Student: How does a helical minibinder grip a surface where charged side chains lie beside a proline-rich loop and an exposed stretch of backbone? The target is a bacterial antibiotic biosynthesis monooxygenase.

Target sequence: MERPVILERAIFAIKPGQAKDFEAAFAKAGPLIRAAKGCVQADMRPGIENPDSYILLVLWESVDDHMKGFRESPAFTEWRALLGPHFASPPAMEHYAEPL

Starting binder: RLSEEELIERLSALEREARALLARGERLYGGAGEEFRRAIRDSQRFVAALREQVDDVLARSSNPWKRRYYLLDAIDNLEDVRRDAIAAIRALQ

Computed backbone of the complex, before any changes:
Amino acid sequence: MERPVILERAIFAIKPGQAKDFEAAFAKAGPLIRAAKGCVQADMRPGIENPDSYILLVLWESVDDHMKGFRESPAFTEWRALLGPHFASPPAMEHYAEPL
Amino acid sequence: RLSEEELIERLSALEREARALLARGERLYGGAGEEFRRAIRDSQRFVAALREQVDDVLARSSNPWKRRYYLLDAIDNLEDVRRDAIAAIRALQ
């Protein structure tokens, strides 16, 4: 029986002039979240209307894998250290249930 | 593992410390240059945005995972602001 996956959606507003640096930082940070227990897929996309805005879409096997697993792990500490310097404002995050 | 009430108290304490450090840096070292002044103002705006985001979540959401996420995120970000402010001020002394 297939385990349902849920979606994490996070929005990152990036400091003006730092988008390329953020993308380079994500090249290093992406493997950290993709290797996390329960992470099925993780994609970061720049905004078209606002190129300094990015959306991270992560498919998790459970909310607990994200919130208790990755969010509280040493990998998250490194992930935040790589990405956090580029944030213009605090990221926004929501979880969404499995697809209809 | 801290309760929601303990996280709120920790957030408030870190926020006060971060704001005080930023205000001190602006007051004592605002003449150091435009780049330093801009960094201070950017950090002050970031702290204000964090407070607004947390207040909105706590006012509008009863979901315990969402409330906890934003409290932990704000605490982590404020610890970074405090650390960076201390380092920036120390570099000017």

Tutor: It has several kinds of chemistry to match. The target presents a loop from F87 to P91, a strand from A92 to E94, and helical residues including M67, R71 and R80. The binder faces them with its second and third helices. All structures and binding effects here are computed estimates that experiments would have to confirm.

Student: Binder L50, in helix 2, rests against target P90. What does L50R do?

Tutor: The variant ranks lower than the starting design, and no reliable binding pose emerges. Proline offers a nonpolar ring with nothing to balance a charge, so arginine is probably a poor neighbor.

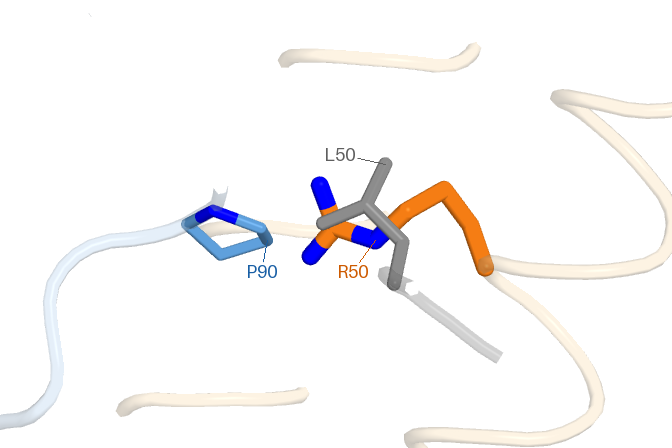
L50R beside target P90, with the old side chain gray, the new one orange and target residues blue. Only one of the repeated predictions is pictured each time, with dashes for its possible hydrogen bonds; only those that persist from model to model count as bonds in the text.

Student: In helix 3, binder D76 forms a salt bridge with target R71 and lies against target R80. What about D76N?

Tutor: Predicted affinity is about the same. Asparagine hydrogen-bonds to target R71 and still touches target R80, so a neutral polar group seems an adequate substitute. The starting design remains the current lead.

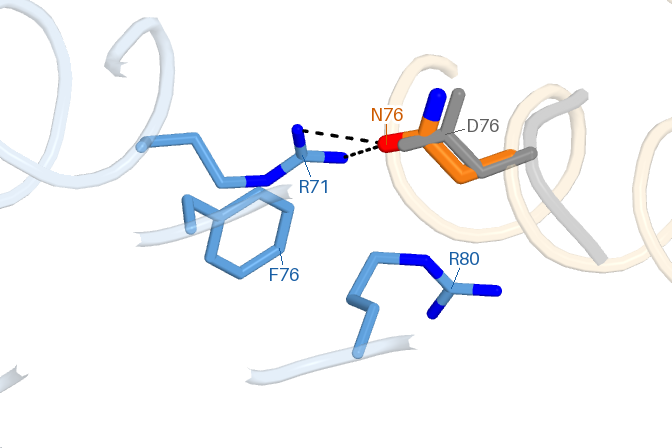
D76N with target R71, F76 and R80.

Student: Binder R68 only grazes target E72, and binder D73 grazes target R71 and P91. How do R68Q and D73W fare together?

Tutor: Predicted affinity decreases, and the complex has no dependable pose. Tryptophan may crowd the site, or the lost charges may matter, but the pair doesn't separate these possibilities.

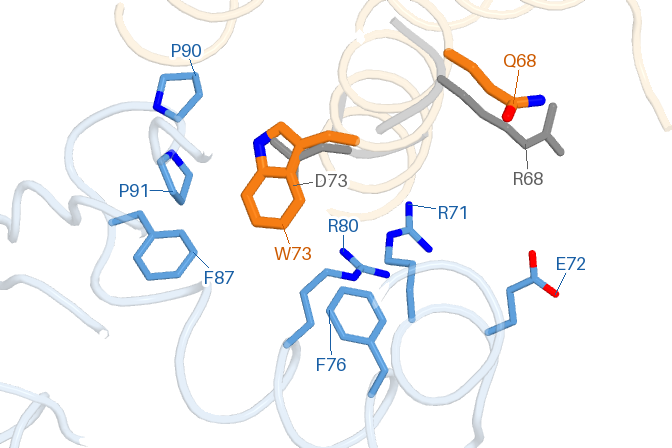
R68Q and D73W near target R71, E72 and P91.

Student: Binder K66 makes a salt bridge with target E94. Suppose K66R is combined with D76T, at the aspartate that meets target R71 and R80?

Tutor: The ranking hardly moves. Binder R66 keeps the bridge and adds a hydrogen bond to the target M93 backbone. Binder T76 hydrogen-bonds to target R71 and touches target R80, while binder D80 loses its bridge to that arginine. Gains and losses may cancel.

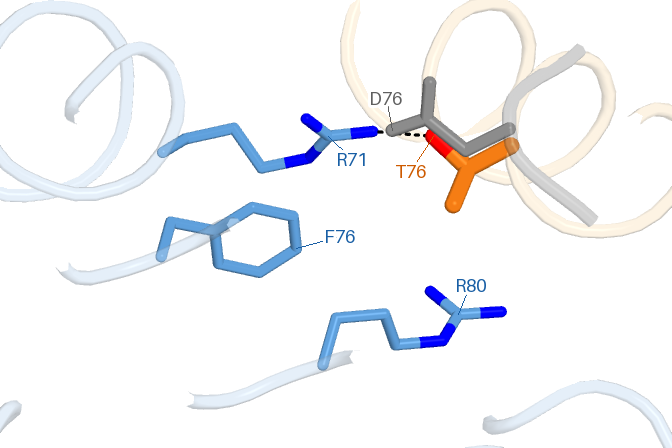
D76T with target R71, F76 and R80.

Student: Binder Y69 packs against target M67, R71 and M93. What happens with Y69I?

Tutor: Predicted affinity is essentially unchanged. Isoleucine gives up target R71 but still reaches both methionines, suggesting that nonpolar contact counts for more here than the ring or hydroxyl.

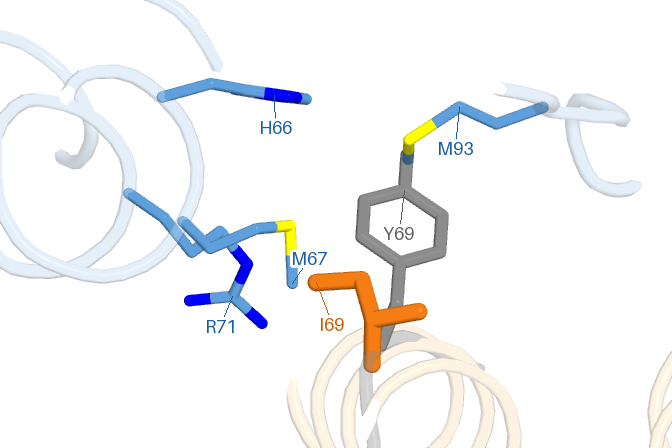
Y69I among target M67, R71 and M93.

Student: Binder Q53 hydrogen-bonds to the backbone of target P91. Binder Y70 does so to target M93 and also lies on target A92. What about Q53Y with Y70V?

Tutor: This variant ranks far lower, with no trustworthy pose. Valine has no hydrogen-bonding side chain, and tyrosine cannot easily copy glutamine's geometry. Disturbing both links to the target backbone may be the cause, though neither mutation is tested alone.

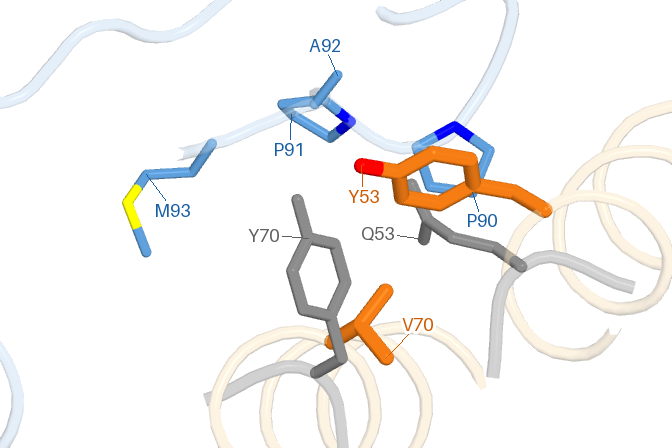
Q53Y and Y70V along target P90, P91, A92 and M93.

Student: Binder F46 covers target F87, A88, S89 and P90, and the backbone of binder L72 hydrogen-bonds to target R71. How does F46H with L72V do?

Tutor: Together they are expected to reduce affinity sharply, and the binder's placement becomes uncertain. Histidine is smaller and more polar than phenylalanine, while beta-branched valine suits a helix less well than leucine. Either could contribute.

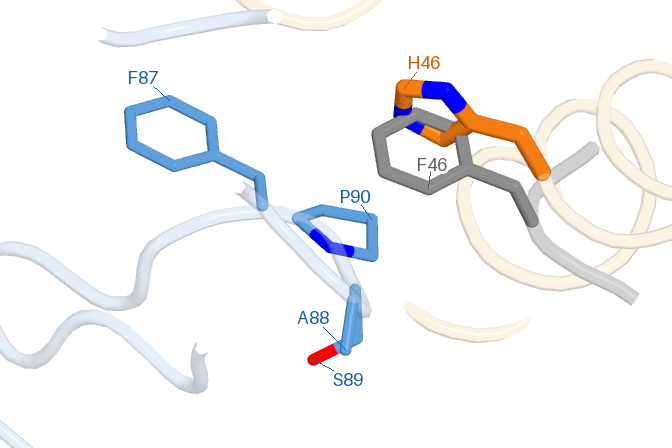
F46H against target F87, A88, S89 and P90.

Student: What if L50K, at the leucine on target P90, accompanies R68Q, at the arginine that brushes target E72?

Tutor: Predicted affinity is much lower, and no convincing pose forms. As with L50R, a positive charge beside the proline is a plausible problem. However, R68Q also appears in another lower-ranking pair, so it may share the responsibility.

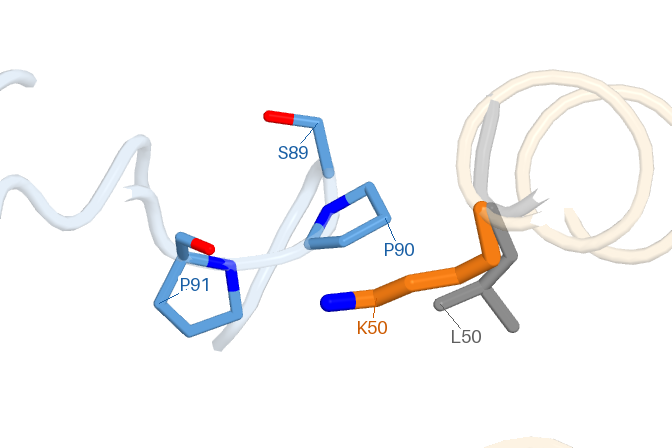
L50K near target S89, P90 and P91, with the variant laid onto the earlier design's pose.

Student: Binder D73 has only faint contact with target R71 and P91. What does D73Q do alone?

Tutor: It ranks about level with the current lead. Glutamine hydrogen-bonds to the target P91 backbone, which its longer reach and donor amide allow. That bond may simply replace one with water, and the mutation isn't kept here.

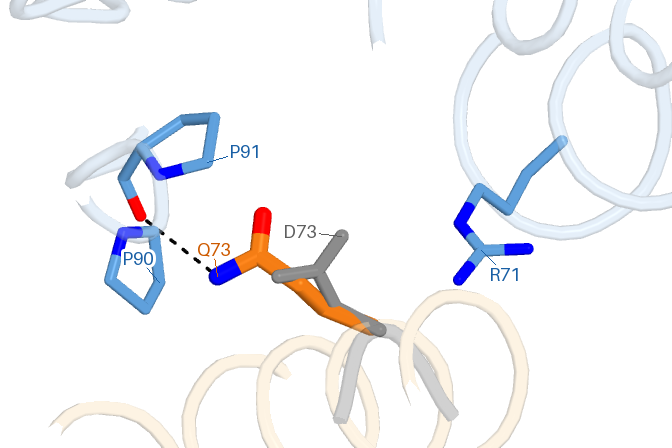
D73Q with target R71, P90 and P91.

Student: And K66R by itself, at the lysine paired with target E94?

Tutor: There is little change in predicted affinity. Arginine keeps the salt bridge, lies against target E94 and hydrogen-bonds to the target M93 backbone. Either positive side chain appears to serve, so the starting design stays the current lead.

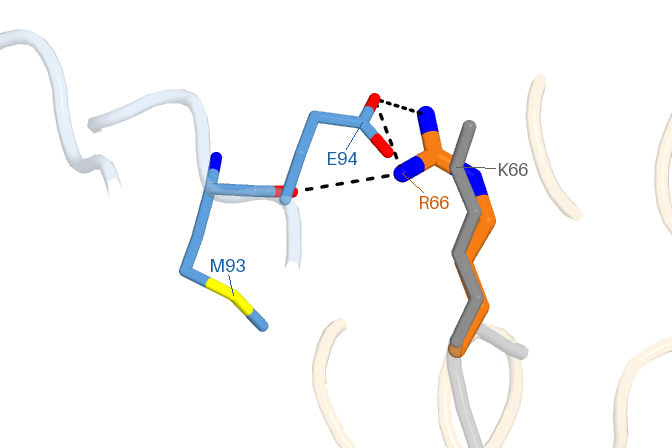
K66R beside target M93 and E94.

Student: What about L50V, again replacing the leucine that contacts target P90?

Tutor: Predicted affinity increases, and this variant becomes the current lead. Valine keeps the contact, and binder Q53 now packs against target P90 too. A shorter nonpolar side chain probably lets the helix settle around the proline, without the charge that arginine or lysine brings.

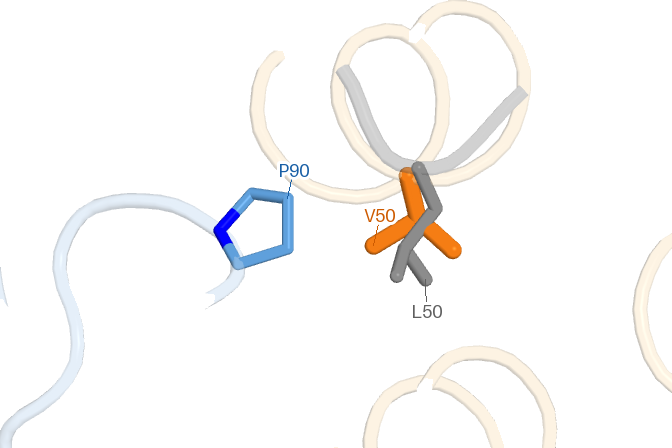
L50V against target P90.

Student: In this lead, binder W65 lies on target V63 and M67, and binder D73 skims target R71, R80 and P91. What do W65Q and D73Q do together?

Tutor: The variant ranks higher, and both mutations join L50V in the current lead. Binder Q73 hydrogen-bonds to the target P91 backbone, but binder Q65 has no persistent target contact, and binder R68 loses a salt bridge with target E72. The contacts don't readily explain the gain. D73Q alone made little difference in the starting design, so W65Q or the combination may matter.

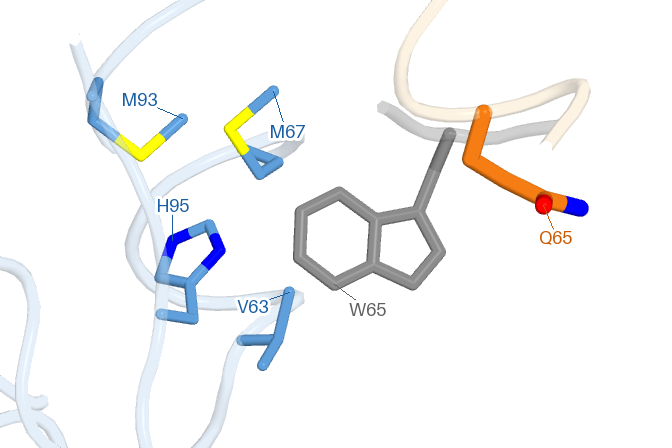
W65Q near target V63, M67, M93 and H95.

Student: Binder Y69 now rests on target M67 and M93. How does Y69R compare?

Tutor: It is expected to reduce affinity. Arginine gains a salt bridge with target E94 and a hydrogen bond to target M93's backbone, and still touches that methionine. But it leaves target M67, and binder F46 loses target A88. Since isoleucine was tolerated, covering both methionines seems worth more than added polar bonds.

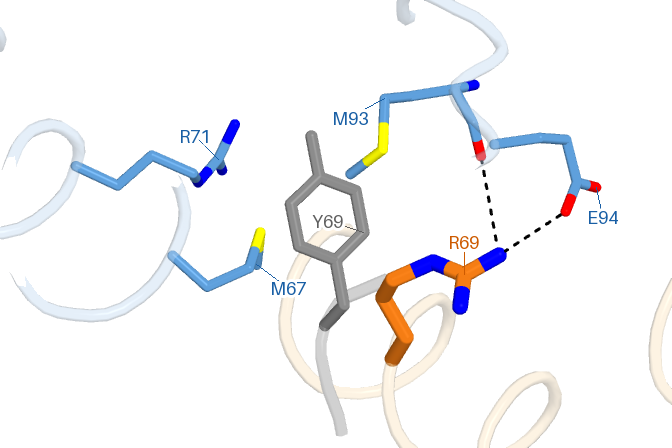
Y69R with target M67, R71, M93 and E94.

Student: Binder A49 sits against target S89, and binder D80 forms a salt bridge with target R80. What about A49V with D80Y?

Tutor: Predicted affinity is lower. The pose shifts, with binder V49 on target P90 and binder Y80 on target G84 and P85. Binder Y69 picks up target V63 and H95, and binder Y70 hydrogen-bonds to target E94. Meanwhile, binder Q53 loses its packing on target P90 and its backbone bonds to target P90 and P91. Those losses and the missing salt bridge may outweigh the gains, though neither mutation can be singled out.

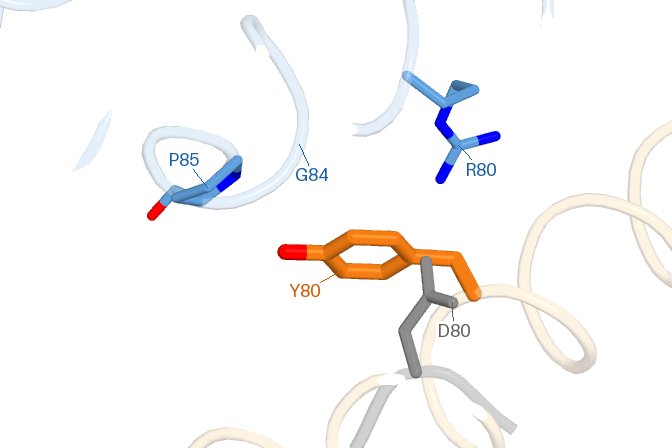
D80Y near target R80, G84 and P85.

Student: And A49F alone, at that same alanine beside target S89?

Tutor: Predicted affinity decreases steeply. Phenylalanine touches both target S89 and P90, so lost contact isn't the explanation. The helix may have little room against the loop here, which would also fit the result with valine.

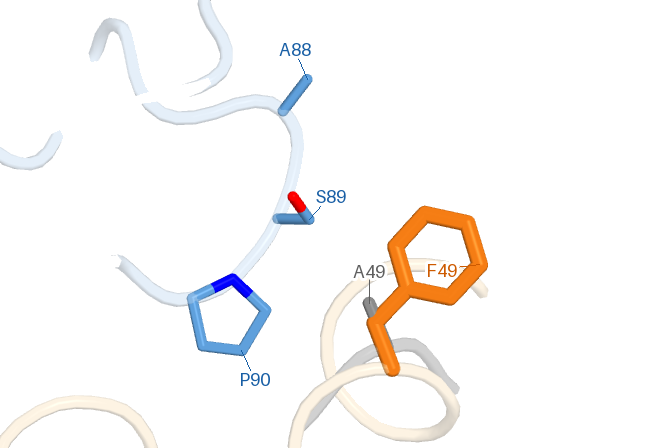
A49F against target A88, S89 and P90.

Student: Binder F46 spans target F87 through P90. What does F46L do?

Tutor: The variant ranks far below the current lead. Leucine holds on to target S89 and P90 but misses target F87 and A88. Together with the histidine variant, this suggests that the loop needs a broad, nonpolar ring.

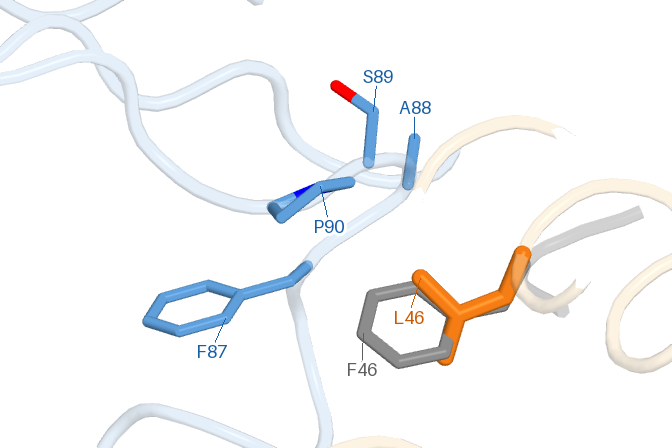
F46L with target F87, A88, S89 and P90.

Student: Binder G25, in helix 1, has no lasting target contact, and binder N77, in helix 3, just brushes target R80 and P90. What about G25A with N77L?

Tutor: The pair is expected to enhance affinity, and both are kept. Binder L77 packs against target F87 and P90, plausibly burying more of the loop's nonpolar surface. Binder A25 remains out of contact but could stabilize its helix, as alanine often does in place of glycine. Their separate shares are unknown.

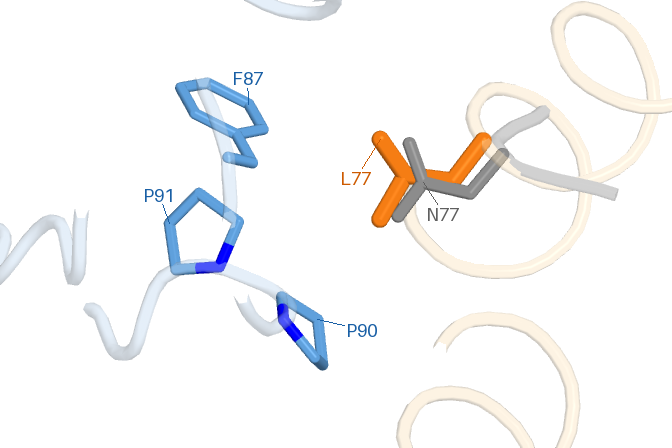
N77L beside target F87, P90 and P91.

Student: Which design comes out best overall?

Tutor: The one carrying G25A, L50V, W65Q, D73Q and N77L. It ranks far higher than the start, and its interface is confidently predicted.

Final binder: RLSEEELIERLSALEREARALLARAERLYGGAGEEFRRAIRDSQRFVAAVREQVDDVLARSSNPQKRRYYLLQAIDLLEDVRRDAIAAIRALQ

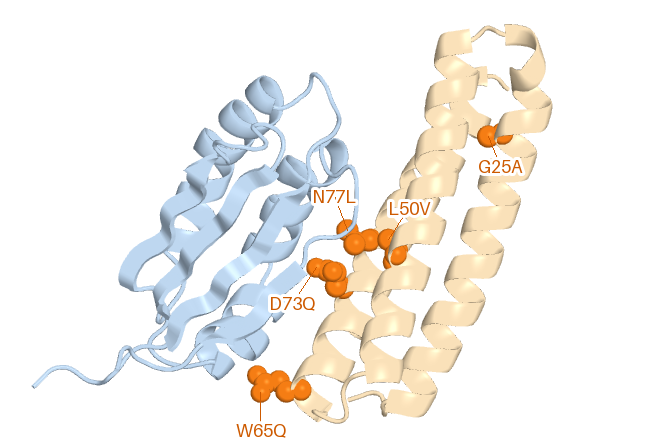
The whole final complex, with the target pale blue, the binder pale orange and side chains that differ from the start as orange spheres.

Student: So what does this target want from a binder?

Tutor: The predictions favor a close nonpolar fit around target F87 and P90. That means a broad aromatic ring at binder 46, a small residue at 49, a compact hydrophobe at 50 and, judging from a paired change, leucine at 77. Binder Q53, Y70 and Q73 hydrogen-bond to the target backbone at P90, P91 and M93, while binder 69 needs a nonpolar surface, from tyrosine or isoleucine, against target M67 and M93.

The charged contacts look more forgiving. Lysine or arginine at binder 66 pairs with target E94, and binder D76 and D80 meet the target's arginines, although neutral polar residues are tolerated at 76. In the final model, binder R1 also pairs with target E72. The predictions argue against positive charge at binder 50 or 69, bulk at 49, a smaller side chain at 46, and giving up the backbone bonds of 53 and 70 together.